Fitting a nanobody to an acyltransferase surface

How does a protein grip a surface that is partly greasy and partly polar? This site, on an acyltransferase from Flavobacterium, mixes hydrophobic side chains with asparagines, exposed backbone and an arginine. A binder has to cover the hydrophobic groups without burying polar ones that lack a partner. The structures here are models, so every effect on binding is a prediction rather than a measurement.

The target sequence: MEVQNKNSEIHIGNNVAISNAFSIECMTKVSIEDNVLIGHNCSLLDNDGHDLNIDKRRNGVVKSEPIHICQNVFLGSNVTVLKGVTIGENSIIGNGSIVTTNIPRNVIACGNPAKVVREL

The starting nanobody: QVQLQESGGGLVQPGGSLRLSCAASGSVFSINLMGWYRQTPGNQRELVATIIEENNINYADSLKGRFTISRENAENTVYLQMNSLKPEDTAIYYCKYLDLSSPSLDDEYWGQGTQVTVSS

The two are predicted to dock like this:
């Protein structure tokens, strides 16, 4: 897990199970609530890494927004969650998904970008 | 590929208890969701409880505290302990199995249903 800002926070709740090769890139806040299951090779990135403007890539302002993984969420293998995303409680994210927008509670979502495919 | 065998339904008086069981066989997968849903005539099937592994458990909000889902990993069997049963719990209860290793999360299987009737 990498923390890149003095005021950044990572919160991990109780009974969270995380498989191999998990990565957090945190500039502002990443929270993972109770009973979350995370598959292999997942990444949570609360920031863009660099300013996306070509002239400012080395010394610009990196945009960041908090990530919130609510309780009982299941992340499959090879899931990437981008800045500002909240994944609602009990929801399931299928293998290989790229989550770019909020996911409601109690749904199954997958794809790149991840879309709700049905309710639980 | 996966077959589900349900048992444990029946007639019970209000305030009584039943324990449903569902055994999965065939081409079962190590990462799966199993659970229970119920349906009354003319209504959509509704979530009762789901479980992934032993600790990722989701209950319908209205049923928390009265129903307990559990599973024995060695047998690929899931149980639903239903306590303090009420007439409104009368329904056909269906076991569900979802293969969580599937990229699209489309590989779901359902049991035949078992009738639970709560009446004096």

Numbering runs sequentially along each chain, with no antibody scheme. At the outset, the binder's I31, I52 and L100 gather around the target's F74. CDR2 hydrogen-bonds near target N72 and N90, while CDR3 reaches target I92, I108 and R118. Each mutant is built on and compared with the template, the best design so far.

1. True or false: I52→E + I57→L + S101→N would boost the binder's affinity? False; predicted affinity falls sharply. In the template, I52 rests against target L37 and F74, while the backbones of binder residues 57 and 101 bond to target N72 and N95. The mutant has no reliable pose. Putting a carboxylate on a hydrophobic patch is a plausible cause, though the changes cannot be separated.

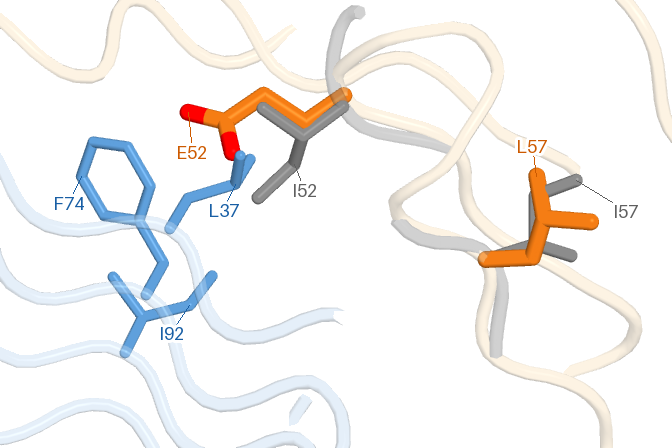
I52→E and I57→L laid onto the template's pose near target L37, F74 and I92, with old side chains gray, new ones orange and target residues blue. Each close-up shows one of several predicted models, with close polar atoms joined by dashes; the description keeps to bonds found in a majority of the models.

2. After L33→F + L100→H, how well does this binder bind? Probably far less well. L33 in CDR1 only grazes target I92 and L120, whereas L100 in CDR3 lies against F74 and I92. With no dependable model of the mutant, we can only infer that histidine suits that greasy spot poorly, or that phenylalanine crowds its surroundings.

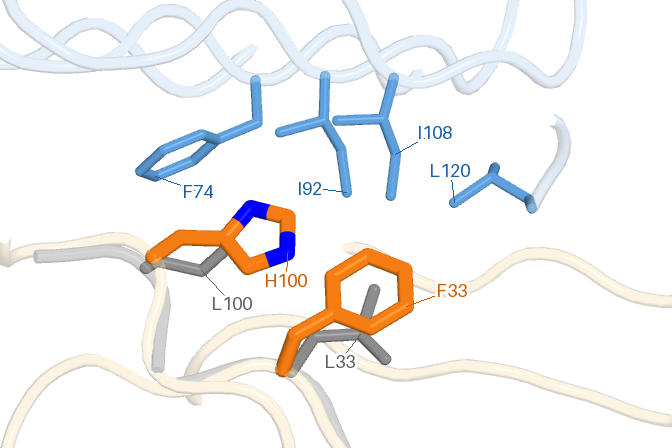
L100→H and L33→F laid onto the template's pose near target F74, I92, I108 and L120.

3. Which way does N55→H + I57→Q + L100→I shift affinity? Downward; it likely drops. In CDR2, H55 loosens the contact N55 has with target N15, and Q57 keeps the backbone bond to N72. I100 still meets target F74 and I92, and the binder's I52 gains contact with I92. So little is lost that the contacts barely explain the decline.

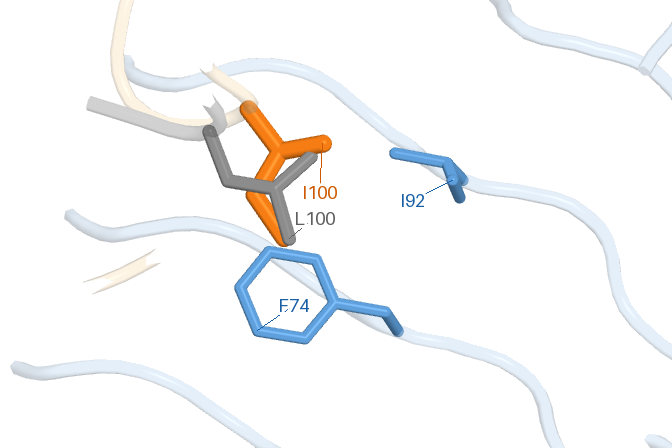
L100→I beside target F74 and I92.

4. True or false: L100→G + S104→D would strengthen binding? False; a steep loss is predicted, and the mutant finds no convincing pose. Glycine removes the side chain covering target F74 and I92 and makes CDR3 more flexible. Aspartate adds charge where serine only brushes target C110. The missing leucine looks the likelier culprit.

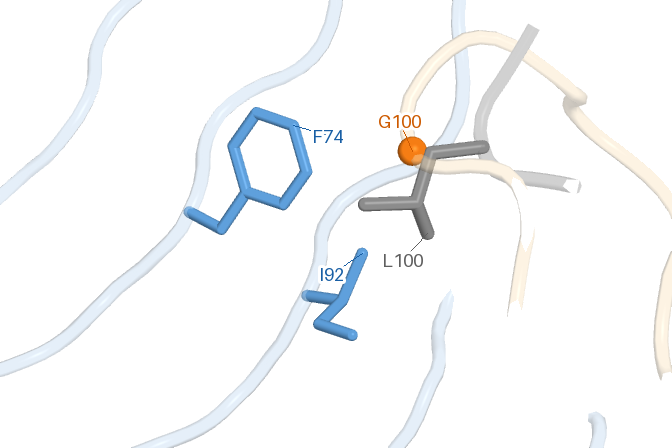
L100→G beside target F74 and I92.

5. How well does the binder hold on after E53→L + I57→V + D106→S? Probably better than before. E53 in CDR2 hardly reaches target L37, but leucine settles against it, replacing a charge with a hydrophobic partner. V57 keeps the backbone bond to target N72, and residue 106 stays at the fringe of R118. The new packing is the most visible explanation, and all three changes enter the template.

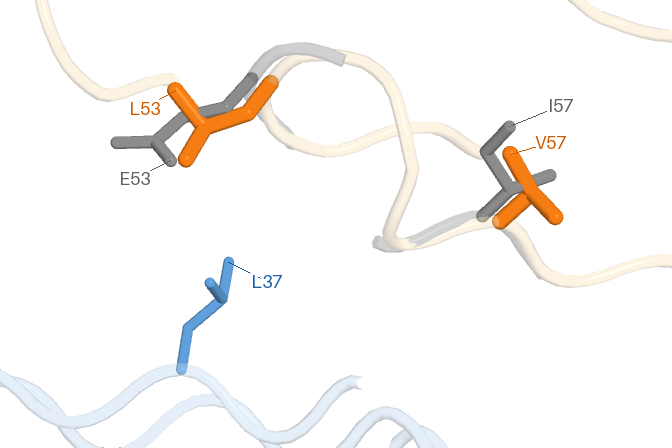
I57→V and E53→L, with target L37.

6. In which direction does L98→W + P103→N move affinity? Likely far downward. Both CDR3 residues touch the target only lightly, L98 at I108 and R118, and P103 at G94, N95 and C110. Even so, the mutant cannot be placed with confidence. Tryptophan may be too bulky, or the loop may need proline's rigidity.

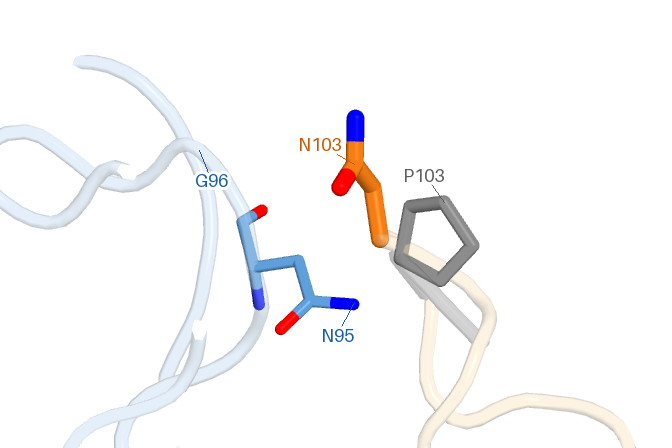
P103→N near target N95 and G96.

7. True or false: L53→F + N55→L + L105→W would raise affinity? False; computed affinity drops a long way. F53 still lies on target L37, and L55 remains peripheral. In CDR3, L105 packs against target G94 and I108 and makes a backbone bond to R118. Tryptophan spreads farther, reaching F74, G76, I92 and I93, but that bond disappears. The larger ring may push the loop out of position.

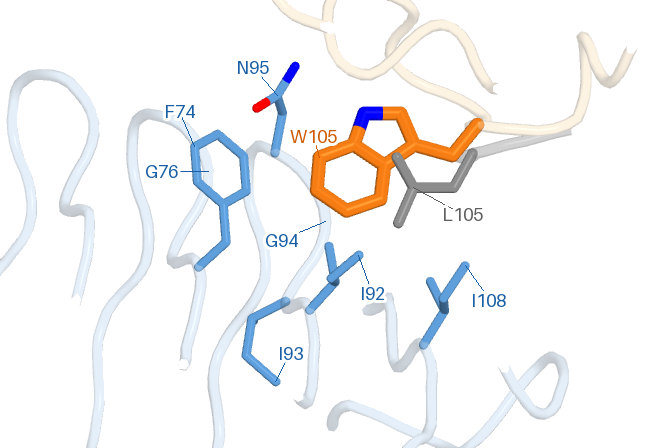
L105→W among target F74, G76, I92, I93, G94, N95 and I108.

8. After I31→T + V57→I + S106→D, how well does the nanobody bind? Probably about as well as before. T31 in CDR1 still touches target F74, as its methyl group would allow. Restoring the original residues at 57 and 106 preserves the backbone bond to target N72 and the glancing contact with R118. The template stays as it is.

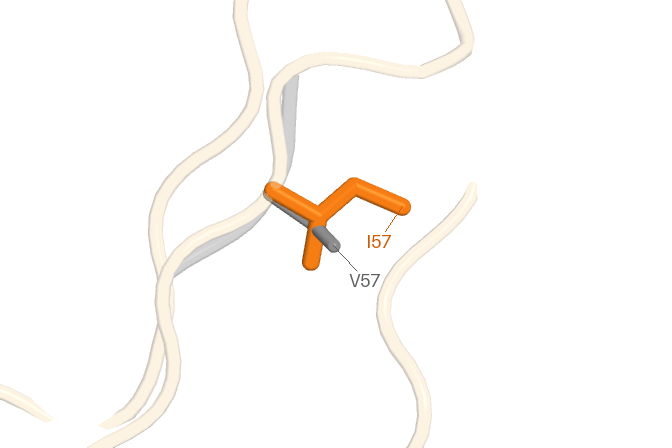
V57→I, with no target residue close enough to be drawn.

9. Where does L53→I + L100→M + S104→V send affinity? Likely steeply down, with no trustworthy pose. The template's leucines cover target L37, F74 and I92, and S104 skims C110. Their replacements are all hydrophobic, which suggests that shape matters too: isoleucine and valine branch close to the backbone, while methionine is long and flexible.

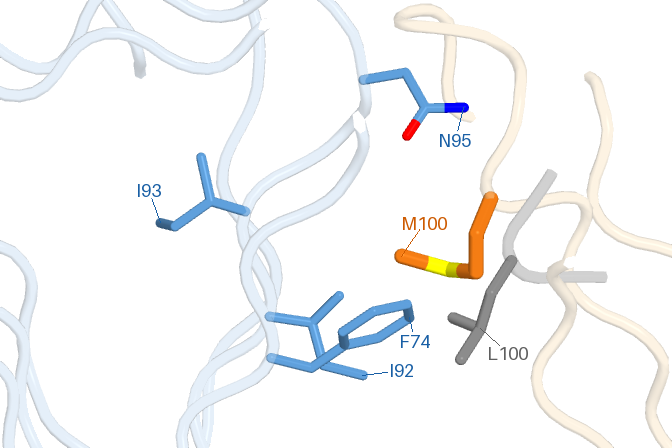
L100→M near target F74, I92, I93 and N95.

10. True or false: V57→I + S106→D would improve affinity? False; predicted affinity stays level. I57 makes the same backbone bond to target N72, and D106 has no lasting target contact. The template is kept, but the comparison is useful. This mutant differs from the starting nanobody only by E53→L, so that change appears to account for the gain in mutant 5.

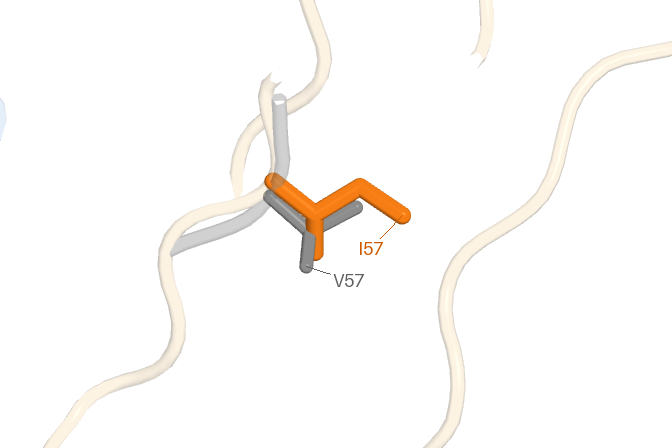
V57→I, without any target residue near enough to show.

11. How does binding fare after V57→L + E108→S? It is probably weaker. L57 retains the backbone bond to target N72. At the end of CDR3, however, E108 forms a salt bridge with target R118, and the short, neutral serine loses touch with the target. That missing charge pair is the simplest explanation.

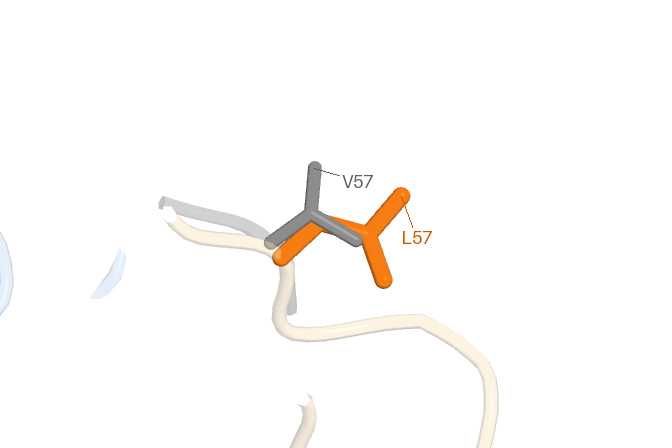
V57→L, with no target residue within drawing range.

12. Which way does N56→D + S101→R + S104→K push affinity? Likely down by a wide margin, and no clear pose emerges. The template's N56 bonds to the backbone of target N35 and N72, but aspartate cannot donate hydrogen bonds as an amide does. Meanwhile, long cations replace small serines next to target N95 and C110. Any of these new charges could be responsible.

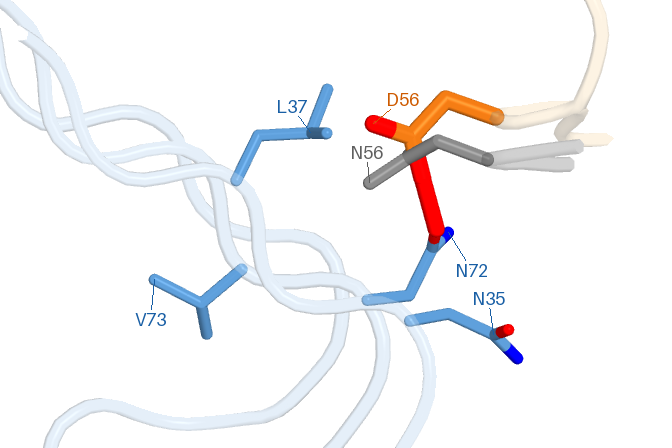
N56→D near target N35, L37, N72 and V73.

13. True or false: S102→T + S104→P would tighten binding? False; the prediction is much weaker binding, without a credible pose. S102 has no persistent target contact and S104 just brushes target C110, so lost contacts explain little. Proline restricts the backbone and removes its amide hydrogen, which may distort CDR3.

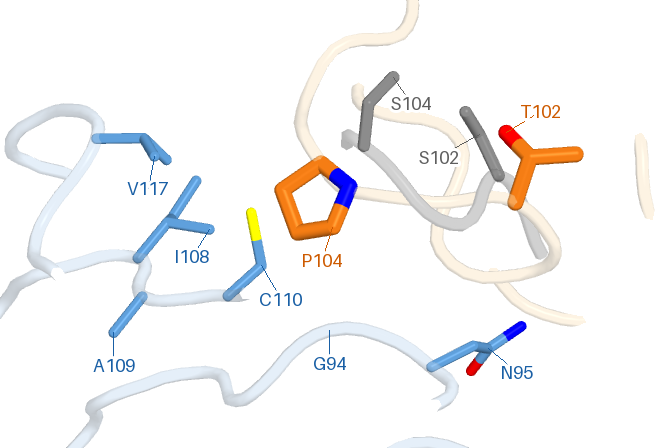
S104→P and S102→T near target G94, N95, I108 and C110.

14. After S104→A + L105→V + E108→D, how well does this binder bind? Probably less well. A104 packs against target C110, and D108 preserves the salt bridge to R118. The shorter V105 gives up leucine's packing on target G94 and I108, along with its backbone bond to R118. Binder P103 and S106 pick up backbone bonds to R118, and P103 leans on G94, but this apparently fails to compensate.

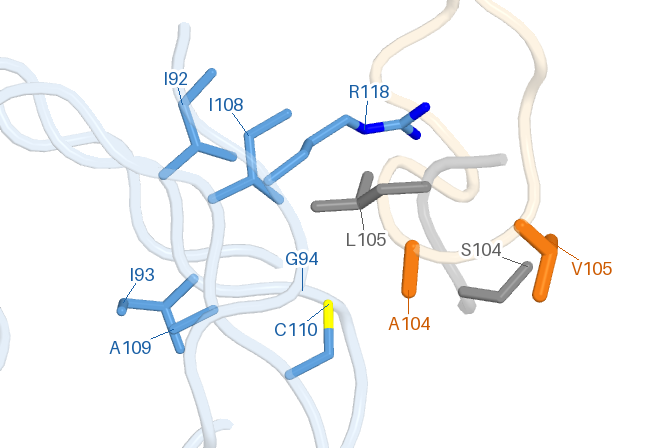
L105→V and S104→A near target G94, I108, C110 and R118.

15. In which direction does N56→Y + K96→R shift affinity? Upward; it likely rises. Y56 trades asparagine's backbone bonds to target N35 and N72 for packing against N35 and L37. K96 in CDR3 only grazes target L120, and R96 sits near the like-charged R118, which is no obvious advantage. The aromatic ring is therefore the more plausible source of the gain, though neither change is tested alone. Both join the template.

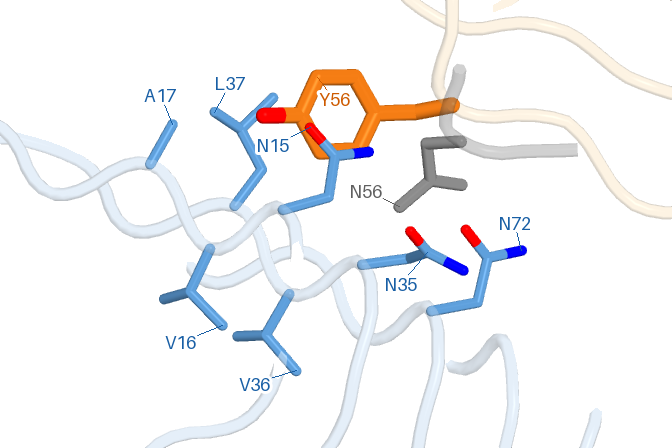
N56→Y among target N15, A17, N35, L37 and N72.

16. True or false: V57→R + L98→S + L105→F would increase affinity? False; modeled affinity falls heavily, and the pose is unresolved. In the template, V57 bonds to target N72 through its backbone, L98 skirts I92, I108 and R118, and L105 sits on G94 and I108. As in mutant 7, an aromatic ring may fit badly at 105, but the other changes could also contribute.

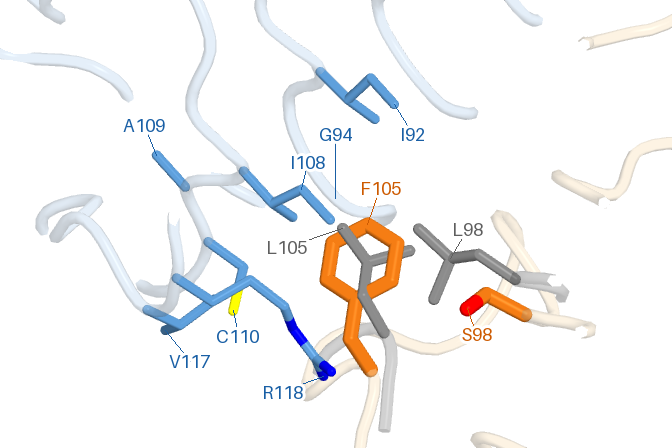
L105→F and L98→S near target I92, G94, I108 and R118.

17. What becomes of binding after I52→R + S106→R + E108→A? It is probably much weaker, with no firm pose to inspect. The changes put a charge where I52 meets target F74, add a cation near target R118 and remove that arginine's salt-bridge partner. Each is chemically unfavorable on its face.

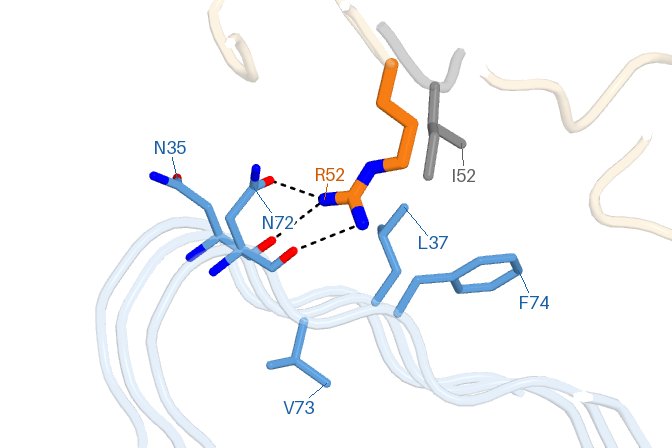
I52→R near target L37, N72 and F74.

18. Which way does L100→I + S101→D + L105→G move affinity? Likely sharply downward. I100 still contacts target F74 and I92, and D101 keeps the backbone bond to N95. G105, however, loses leucine's packing and its bond to target R118. Binder L98 moves against target I108 and S106 bonds to R118, yet these seem poor substitutes for the leucine.

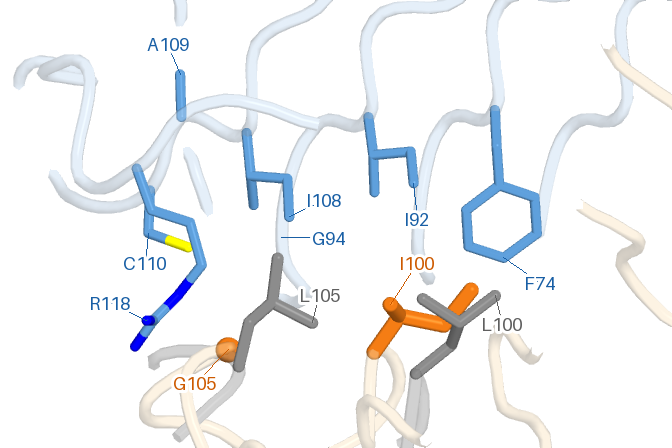
L105→G and L100→I near target F74, I92, G94, I108 and R118.

19. True or false: N58→T + L100→I + S104→Y would boost affinity? False; affinity is expected to go down. In CDR2, T58 hydrogen-bonds to target N72 instead of N90, while packing against N90 and L120. I100 keeps its partners, and Y104 rests on target C110. The contacts give no clear reason for the loss, although every mutant carrying L100→I falls short.

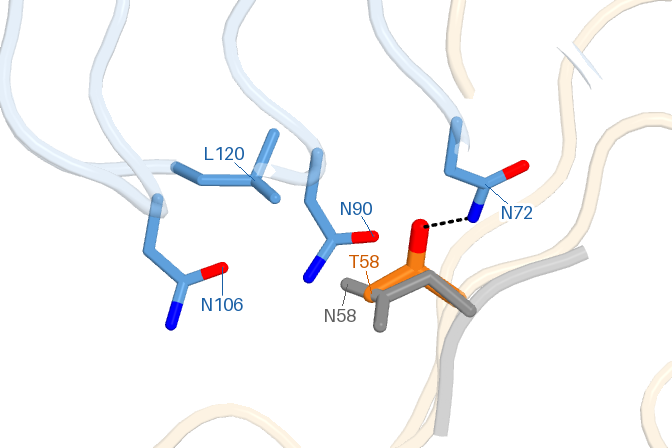
N58→T near target N72, N90, N106 and L120.

The best design overall is mutant 15, which carries E53→L + N56→Y + I57→V + K96→R + D106→S. It is predicted to bind far better than the starting nanobody, with moderate confidence in the modeled interface.

Its sequence: QVQLQESGGGLVQPGGSLRLSCAASGSVFSINLMGWYRQTPGNQRELVATIILENYVNYADSLKGRFTISRENAENTVYLQMNSLKPEDTAIYYCRYLDLSSPSLSDEYWGQGTQVTVSS

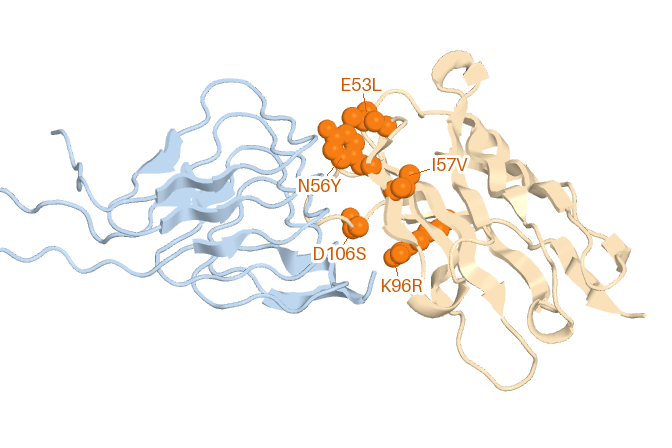
The final complex, with the target pale blue, the binder pale orange and side chains that differ from the start as orange spheres.

So what does this target want? The predictions favor hydrophobic cover for its L37, F74 and I92, supplied by the binder's I52, L53 and L100, with Y56 alongside. They also favor leucine at binder position 105, against target G94 and I108. Around this core, they favor an acidic residue at 108 for target R118, N58 for target N90, and backbone bonds from 57 and 101 to target N72 and N95. Position 31 appears to accept threonine as well as isoleucine, 57 valine or isoleucine, and 106 serine or aspartate.

The models argue against a charge at 52, replacing L100 or L105, and disturbing the CDR3 stretch from 101 to 104. These warnings come from combined changes, so they are leads rather than verdicts on single residues. Overall, the predictions favor added hydrophobic packing from CDR2 near target L37, with the shape of CDR3 left intact.